# Exploring minibinder mutations against Shewanella Rof

The target is the transcriptional antiterminator Rof from Shewanella: MSTYKILDCGIHDHLELACIRSYPLSLELKDQKSVTGTPLNIETRQDKSEYLILQQELETISIRLDQIIAFTPLTQNASFGRIIVK

The starting design is a 72-residue minibinder: GMSLAEIVERFRLIAERLEPSGGEPLEIVRAAVEEPRQGLRYFRLLKRAKDEMPASAFEEFRDLAVAVHEMQ

Backbone model:
């Protein structure tokens, strides 16, 4: 069994929708960190790990999906609220 | 709003558009015709082959996948 746990399909779909609709997100990460930004895309890299590409004011950052504890859209237009990944 | 049957027909038309070029995009779109409620999952796969299909077909697939997701 792989130690890199892929996200549940429903959770992946919410992240994908956020990218398509450009919903700004607040992300709760492991190590008690949090970040905000607008998701641009979910990329699968050579090792099959998936990364969320997040636009911040001056830079883009990449967050591996298995580091995300929860995410919350910062707009009331979103069709979902805070999602706990686990 | 658009019905599931209408969305499936639109996926089918995209597949027809892709038949001359074939390849992974065609295979993915055909899978979506059979499992339309999985549209966003197939969209994630299609992004990996984005450069192998017309941009307009890619964008239409994306919009249909969103529509399916939002009706659920």
């Amino acid at each position: 069994m792989s130690t890199y746990k892929i996200l549940d399909c429903g959770i992946h779909d919410h992240l994908e929708l956020a990218c398509i609709r450009s919903y700004p997100l607040s992300l709760e990460l492991k190590d008690q960190k949090s970040v905000t930004g607008t998701p641009l895309n979910i990329e699968t890299r050579q090792d099959k790990s998936e990364y969320l590409i997040l636009q911040q004011e001056l830079e883009t950052i990449s967050i591996r999906l298995d580091q995300i504890i929860a995410f919350t859209p910062l707009t009331q237009n979103a069709s979902f609220g805070r999602i706990i990944v686990k | 709003g658009m019905s599931l049957a209408e969305i499936v027909e639109r996926f089918r038309l995209i597949a027809e558009r892709l038949e001359p070029s074939g390849g992974e995009p065609l295979e993915i779109v055909r899978a979506a015709v059979e499992e339309p409620r999985q549209g966003l999952r197939y969209f994630r796969l299609l992004k990996r082959a984005k450069d192998e299909m017309p941009a307009s077909a890619f964008e239409e697939f994306r919009d249909l996948a969103v529509a399916v997701h939002e009706m659920q």

The site centers on a helical stretch of Rof that includes Cys9, His12, Asp13, His14, Glu16, Leu17, Ile20 and Arg21, with Asn41 and Ile42 on a nearby strand. The binder meets it with its third and fourth helices.

All structures and binding effects here are computed, and none is measured in a laboratory. Each mutant is compared with the reference, the best design up to that point. Mutations are always in the binder.

## 1. What does L40A/R48G do?

L40A/R48G makes predicted binding much weaker. In binder helix 3, Leu40 packs against target Asp13 and Arg48 hydrogen-bonds to target Thr44. With both side chains cut back, the binder cannot be placed reliably, and either loss could be responsible.

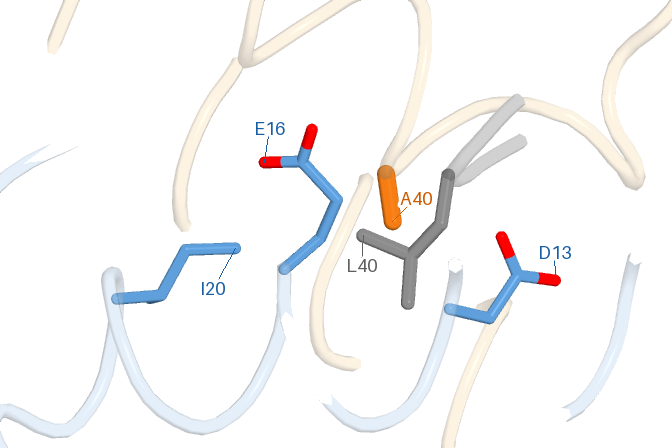
L40A is shown near target Asp13, Glu16 and Ile20, with the old side chain gray, the new one orange and target residues blue. Each close-up shows one of several predicted models, with close polar atoms joined by dashes; a bond that most other predictions lack is treated as absent in the text.

## 2. How does L40I/R48A compare?

L40I/R48A is predicted to impair binding. Isoleucine keeps leucine's size but branches closer to the backbone, while alanine cannot make Arg48's hydrogen bond. The pose is again uncertain, and the two effects cannot be separated.

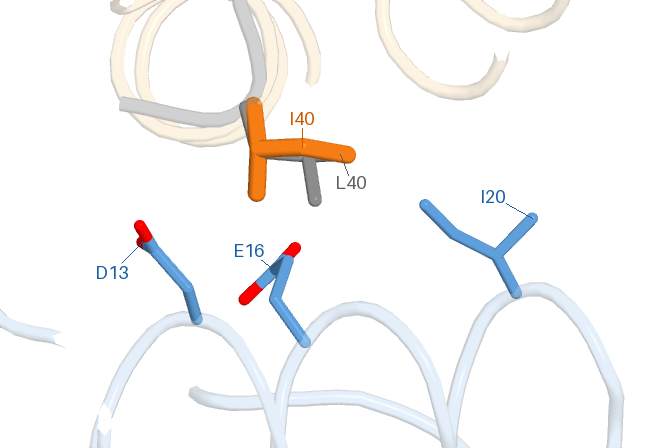
L40I is shown with target Asp13, Glu16 and Ile20.

## 3. What happens with A67M?

A67M leaves predicted binding about the same. Neither alanine nor the longer methionine at this helix 4 position keeps steady contact with Rof. The starting design remains the reference.

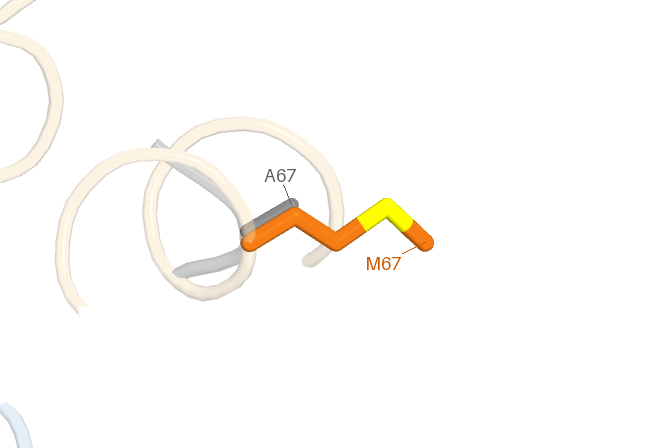
A67M is shown with no target residue close enough to draw.

## 4. What is the effect of R41G/R44T?

R41G/R44T is computed to be favorable and becomes the reference. In helix 3, Arg41 only grazes target Cys9 and Asp13, whereas Gly41 hydrogen-bonds to Asp13 through its backbone. Arg44 rests against target His12 and Glu16 and forms a salt bridge with Asp13. Thr44 gives up that bridge, keeps the His12 contact and hydrogen-bonds to Glu16. This mutant alone cannot show which mutation helps.

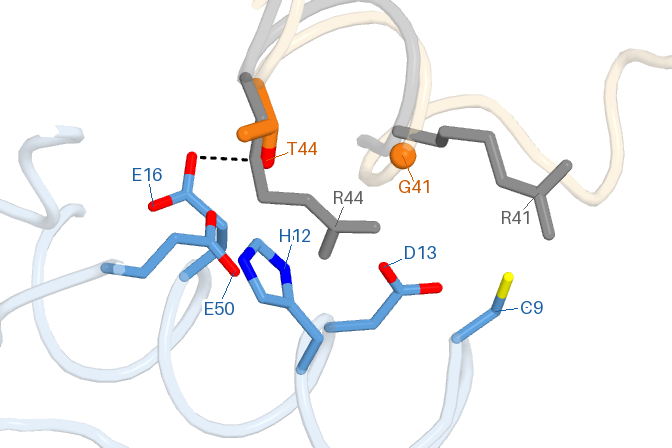
R41G/R44T is shown with target Cys9, His12, Asp13, Glu16 and Glu50.

## 5. How does K47N fare?

With K47N, predicted binding is far weaker and no dependable pose emerges. Lys47, in helix 3, forms a salt bridge with target Glu16 and a hydrogen bond with target Asn41. Asparagine is shorter and neutral, so it probably cannot bridge these partners.

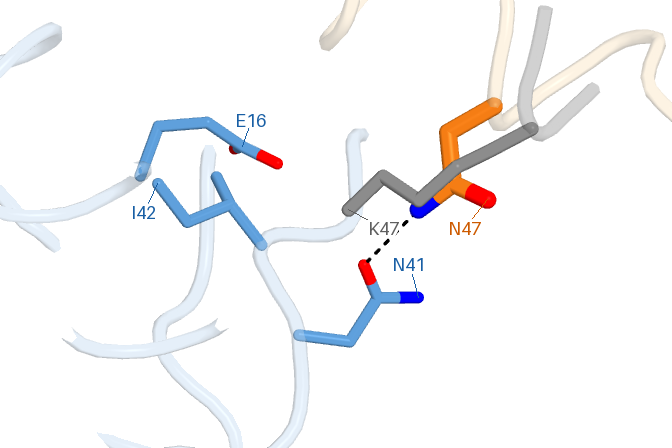
K47N is shown with target Glu16, Asn41 and Ile42.

## 6. What follows from L40V/E70K?

L40V/E70K is computed to be strongly unfavorable, leaving the binder's placement unresolved. Valine shortens the side chain that lies against target Asp13. In helix 4, lysine replaces Glu70's salt bridge to target Arg21 with a like charge. Either poorer packing or repulsion could account for the result.

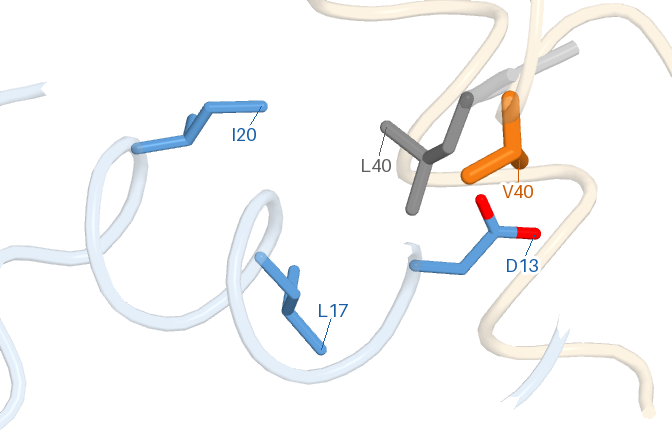
L40V is laid onto the earlier design's pose, with target Asp13, Leu17 and Ile20.

## 7. What does H69F change?

H69F is predicted to improve binding and is carried forward. His69, in helix 4, packs against target Asp13 and His14. Phenylalanine keeps those contacts and also reaches Leu17. Its larger, nonpolar ring likely covers this partly hydrophobic patch better.

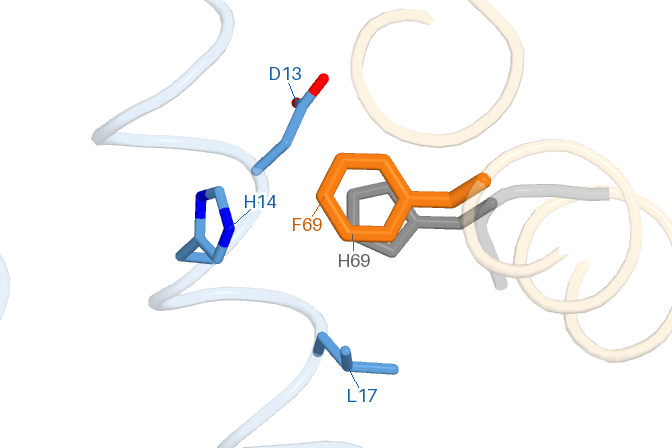
H69F is shown with target Asp13, His14 and Leu17.

## 8. How does the design respond to Y42L/V66Y?

Y42L/V66Y makes predicted binding much weaker, with no trustworthy pose. Val66, in helix 4, sits against target Leu17 and Ile20, where tyrosine may be too bulky. Binder Tyr42 has no steady target contact, but replacing it could still disturb the binder's fold.

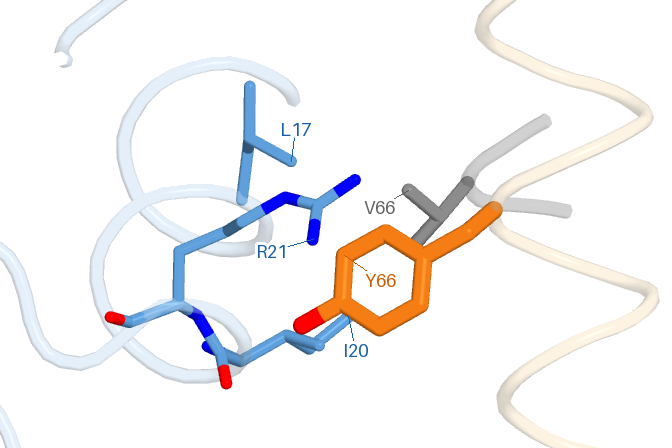
V66Y is laid onto the earlier design's pose, with target Leu17, Ile20 and Arg21.

## 9. What about E35Q/L40H?

E35Q/L40H is predicted to impair binding severely, and the complex becomes uncertain. Glu35 lies in a binder loop without lasting target contact. That makes L40H the likelier cause, since it puts a polar ring where leucine packs against target Asp13, though the pairing leaves this unproven.

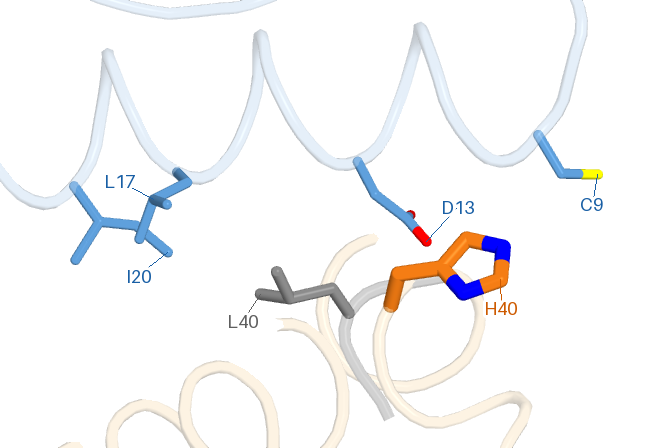
L40H is shown with target Cys9, Asp13, Leu17 and Ile20.

## 10. What does A67M do in the current reference?

A67M, now alongside Gly41, Thr44 and Phe69, leaves predicted binding essentially unchanged. As before, neither side chain engages Rof consistently, and the mutation is not kept.

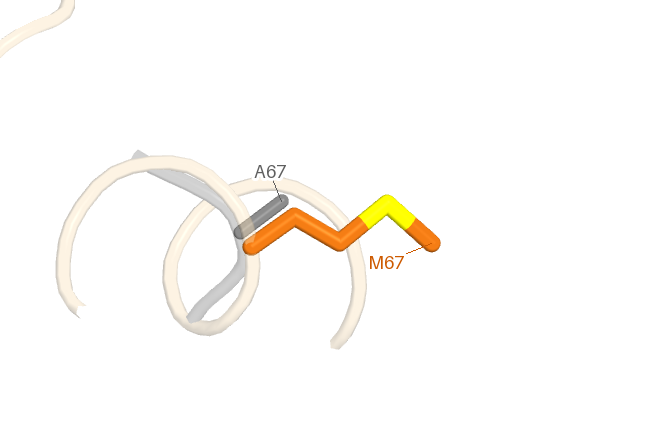
A67M is shown with no target residue within drawing range.

## 11. What is the effect of V66A?

V66A is computed to be highly unfavorable, and the binder has no well-defined placement. Alanine lacks the methyl branches with which valine meets target Leu17 and Ile20, which may leave this version of the interface underpacked.

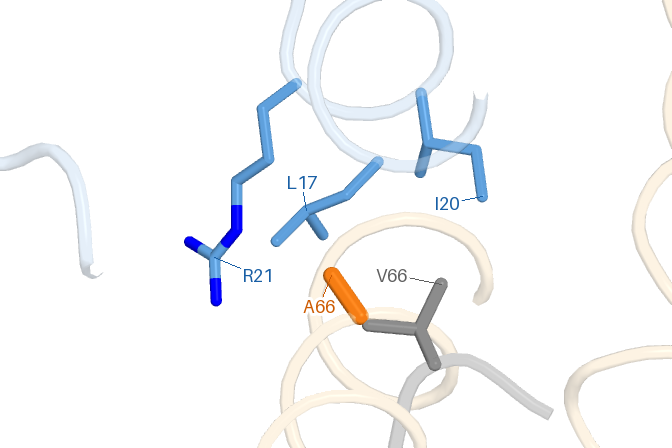
V66A is shown with target Leu17, Ile20 and Arg21.

## 12. How does L45I/K47R compare?

Predicted binding is far weaker with L45I/K47R. Like lysine, Arg47 forms a salt bridge with target Glu16 and hydrogen-bonds to target Asn41 and the backbone of Ile42, and it also packs against Asn41. Binder position 45, in helix 3, has no steady target contact before or after. The contacts do not explain the loss, and neither mutation can be singled out.

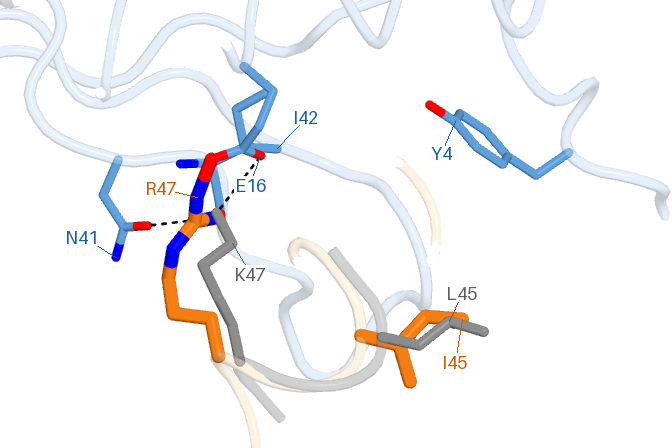
L45I/K47R is shown with target Tyr4, Glu16, Asn41 and Ile42.

## 13. What happens with V66D?

V66D is predicted to impair binding greatly and yields no reliable pose. It puts a negative charge where valine touches target Leu17 and Ile20. Burying a carboxylate against such hydrophobic side chains is probably costly.

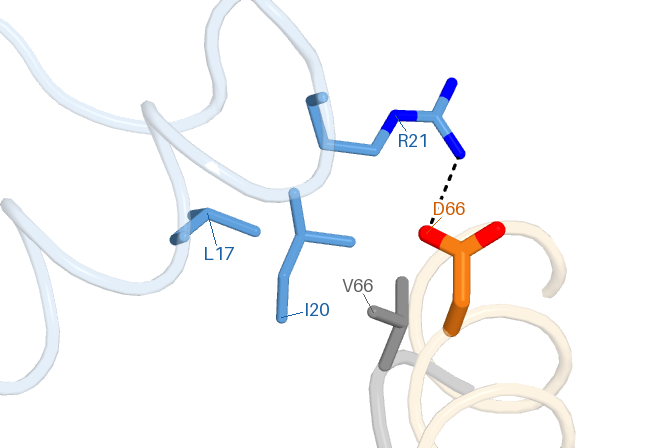
V66D is shown with target Leu17, Ile20 and Arg21.

## 14. What does V66A/A67M do?

With V66A/A67M, predicted binding is stronger, and both mutations join the reference. Ala66 keeps valine's contact with target Ile20 but not with Leu17, which binder Glu70 now packs against. Met67 just brushes target Arg21, and binder Arg48 loses its hydrogen bond to target Thr44.

On the same reference, V66A alone is computed to be highly unfavorable and A67M alone neutral, so the gain belongs to the pair. Helix 4 may settle differently with both present, but the contacts do not fully explain it.

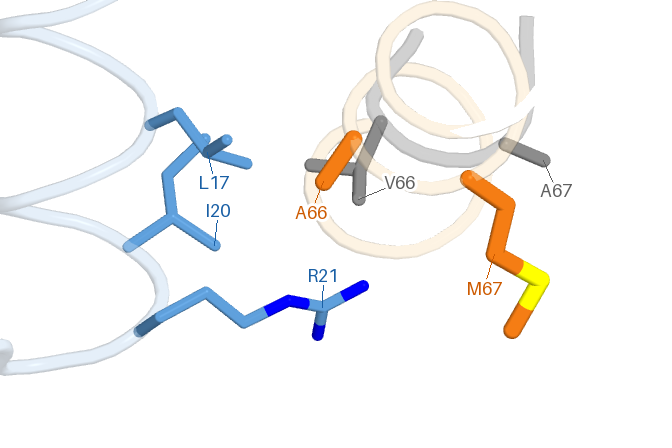
V66A/A67M is shown with target Leu17, Ile20 and Arg21.

## 15. How does G41R fare?

G41R is computed to be favorable and is adopted, restoring the starting residue. Gly41 by now only grazes target Asp13, while Arg41 packs against target Cys9. Arginine may also steady helix 3 better than flexible glycine. This suggests that R44T drove the gain in mutant 4.

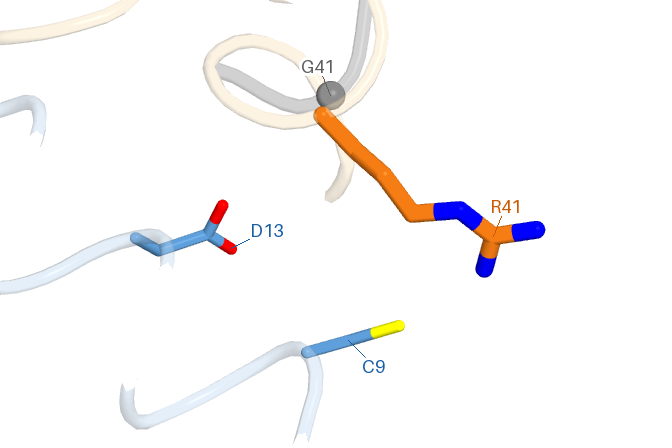
G41R is shown with target Cys9 and Asp13.

## 16. What follows from T44R?

T44R makes predicted binding weaker, so the binder keeps Thr44. Arginine packs against target His12 and Glu16, hydrogen-bonds to His12 and regains the salt bridge with Asp13, but lacks threonine's hydrogen bond to Glu16. A compact hydroxyl side chain apparently suits this spot better, even though arginine makes more contacts.

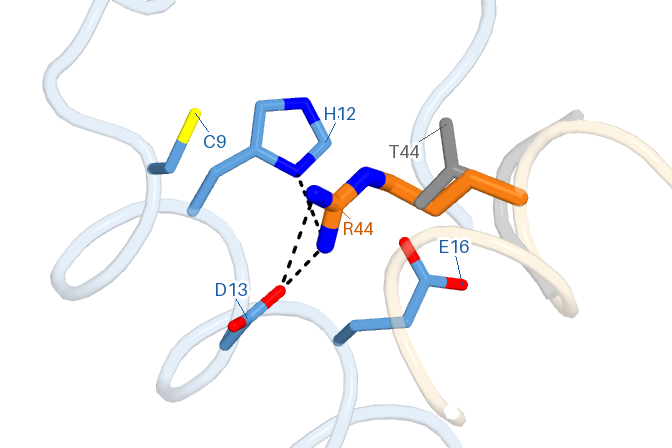
T44R is shown with target Cys9, His12, Asp13 and Glu16.

## 17. What does R41L change?

R41L is predicted to impair binding sharply. Leucine does not keep arginine's contact with target Cys9, and binder Thr44 loses its packing against target His12. Leucine favors helices too, so arginine's reach or charge probably matters here.

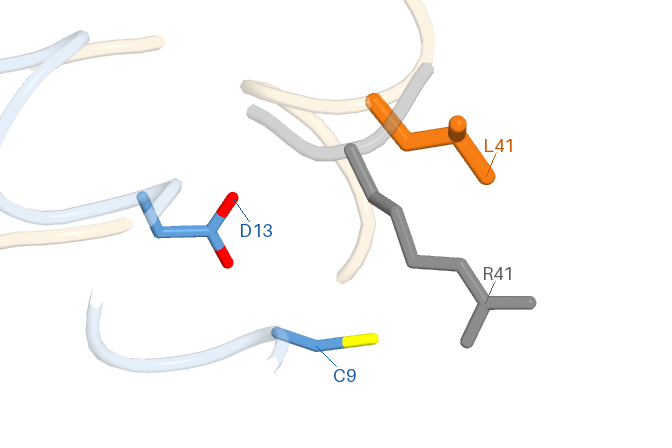
R41L is shown with target Cys9 and Asp13.

## 18. What is the effect of F69Y?

F69Y is computed to be unfavorable. Tyrosine keeps phenylalanine's packing against target Asp13, His14 and Leu17 and adds a hydrogen bond to His14. That bond may not repay the cost of stripping water from the hydroxyl, consistent with phenylalanine also outperforming polar histidine.

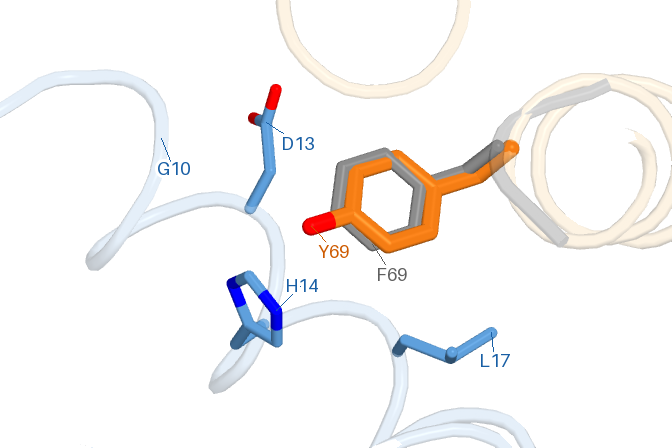
F69Y is shown with target Gly10, Asp13, His14 and Leu17.

## 19. How does F69L/E70W compare?

F69L/E70W makes predicted binding much weaker, with no convincing pose. Leucine removes the ring lying against target Asp13, His14 and Leu17. Tryptophan adds bulk where Glu70 meets target Leu17 and cannot form its salt bridge with Arg21. Either mutation could be responsible.

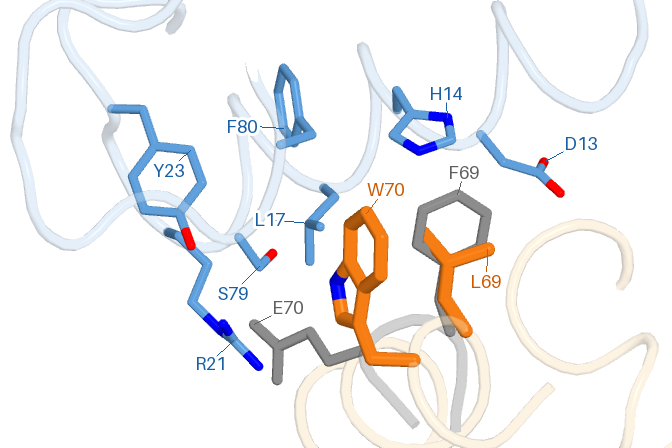
F69L/E70W is shown with target Asp13, His14, Leu17, Arg21, Tyr23, Ser79 and Phe80.

## What does Rof want from a binder?

The best design overall is mutant 15: GMSLAEIVERFRLIAERLEPSGGEPLEIVRAAVEEPRQGLRYFTLLKRAKDEMPASAFEEFRDLAAMVFEMQ

It differs from the start by R44T/V66A/A67M/H69F. Its predicted binding is far stronger, and its interface is modelled with confidence.

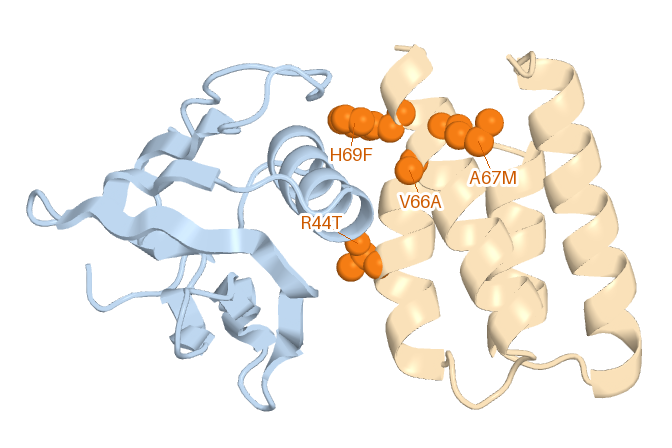
The final complex is shown with the target pale blue, the binder pale orange and side chains that differ from the start as orange spheres.

In binder helix 3, the predictions favor a long arginine at 41 against target Cys9, a compact threonine at 44 by His12 and Glu16, and a positively charged lysine at 47 linking Glu16 to the strand residues Asn41 and Ile42. Binder Leu40 packs against target Asp13 and Leu17 and seems worth keeping, although it is only ever changed alongside another residue. Binder Phe43 and Arg62 both lie against target Ile20 and are untested.

In helix 4, the predictions favor a nonpolar aromatic ring at 69 over target Asp13, His14 and Leu17, and a small nonpolar side chain at 66 facing Ile20: either valine or, better, alanine paired with Met67. Binder Glu70 complements target Arg21, though its role is never tested alone.

The predictions argue against leucine at 41, arginine at 44, a short neutral residue at 47, polar rings at 69, and aspartate, alanine without Met67 or probably a bulky ring at 66. An extra hydrogen bond or salt bridge does not by itself make predicted binding stronger at this site.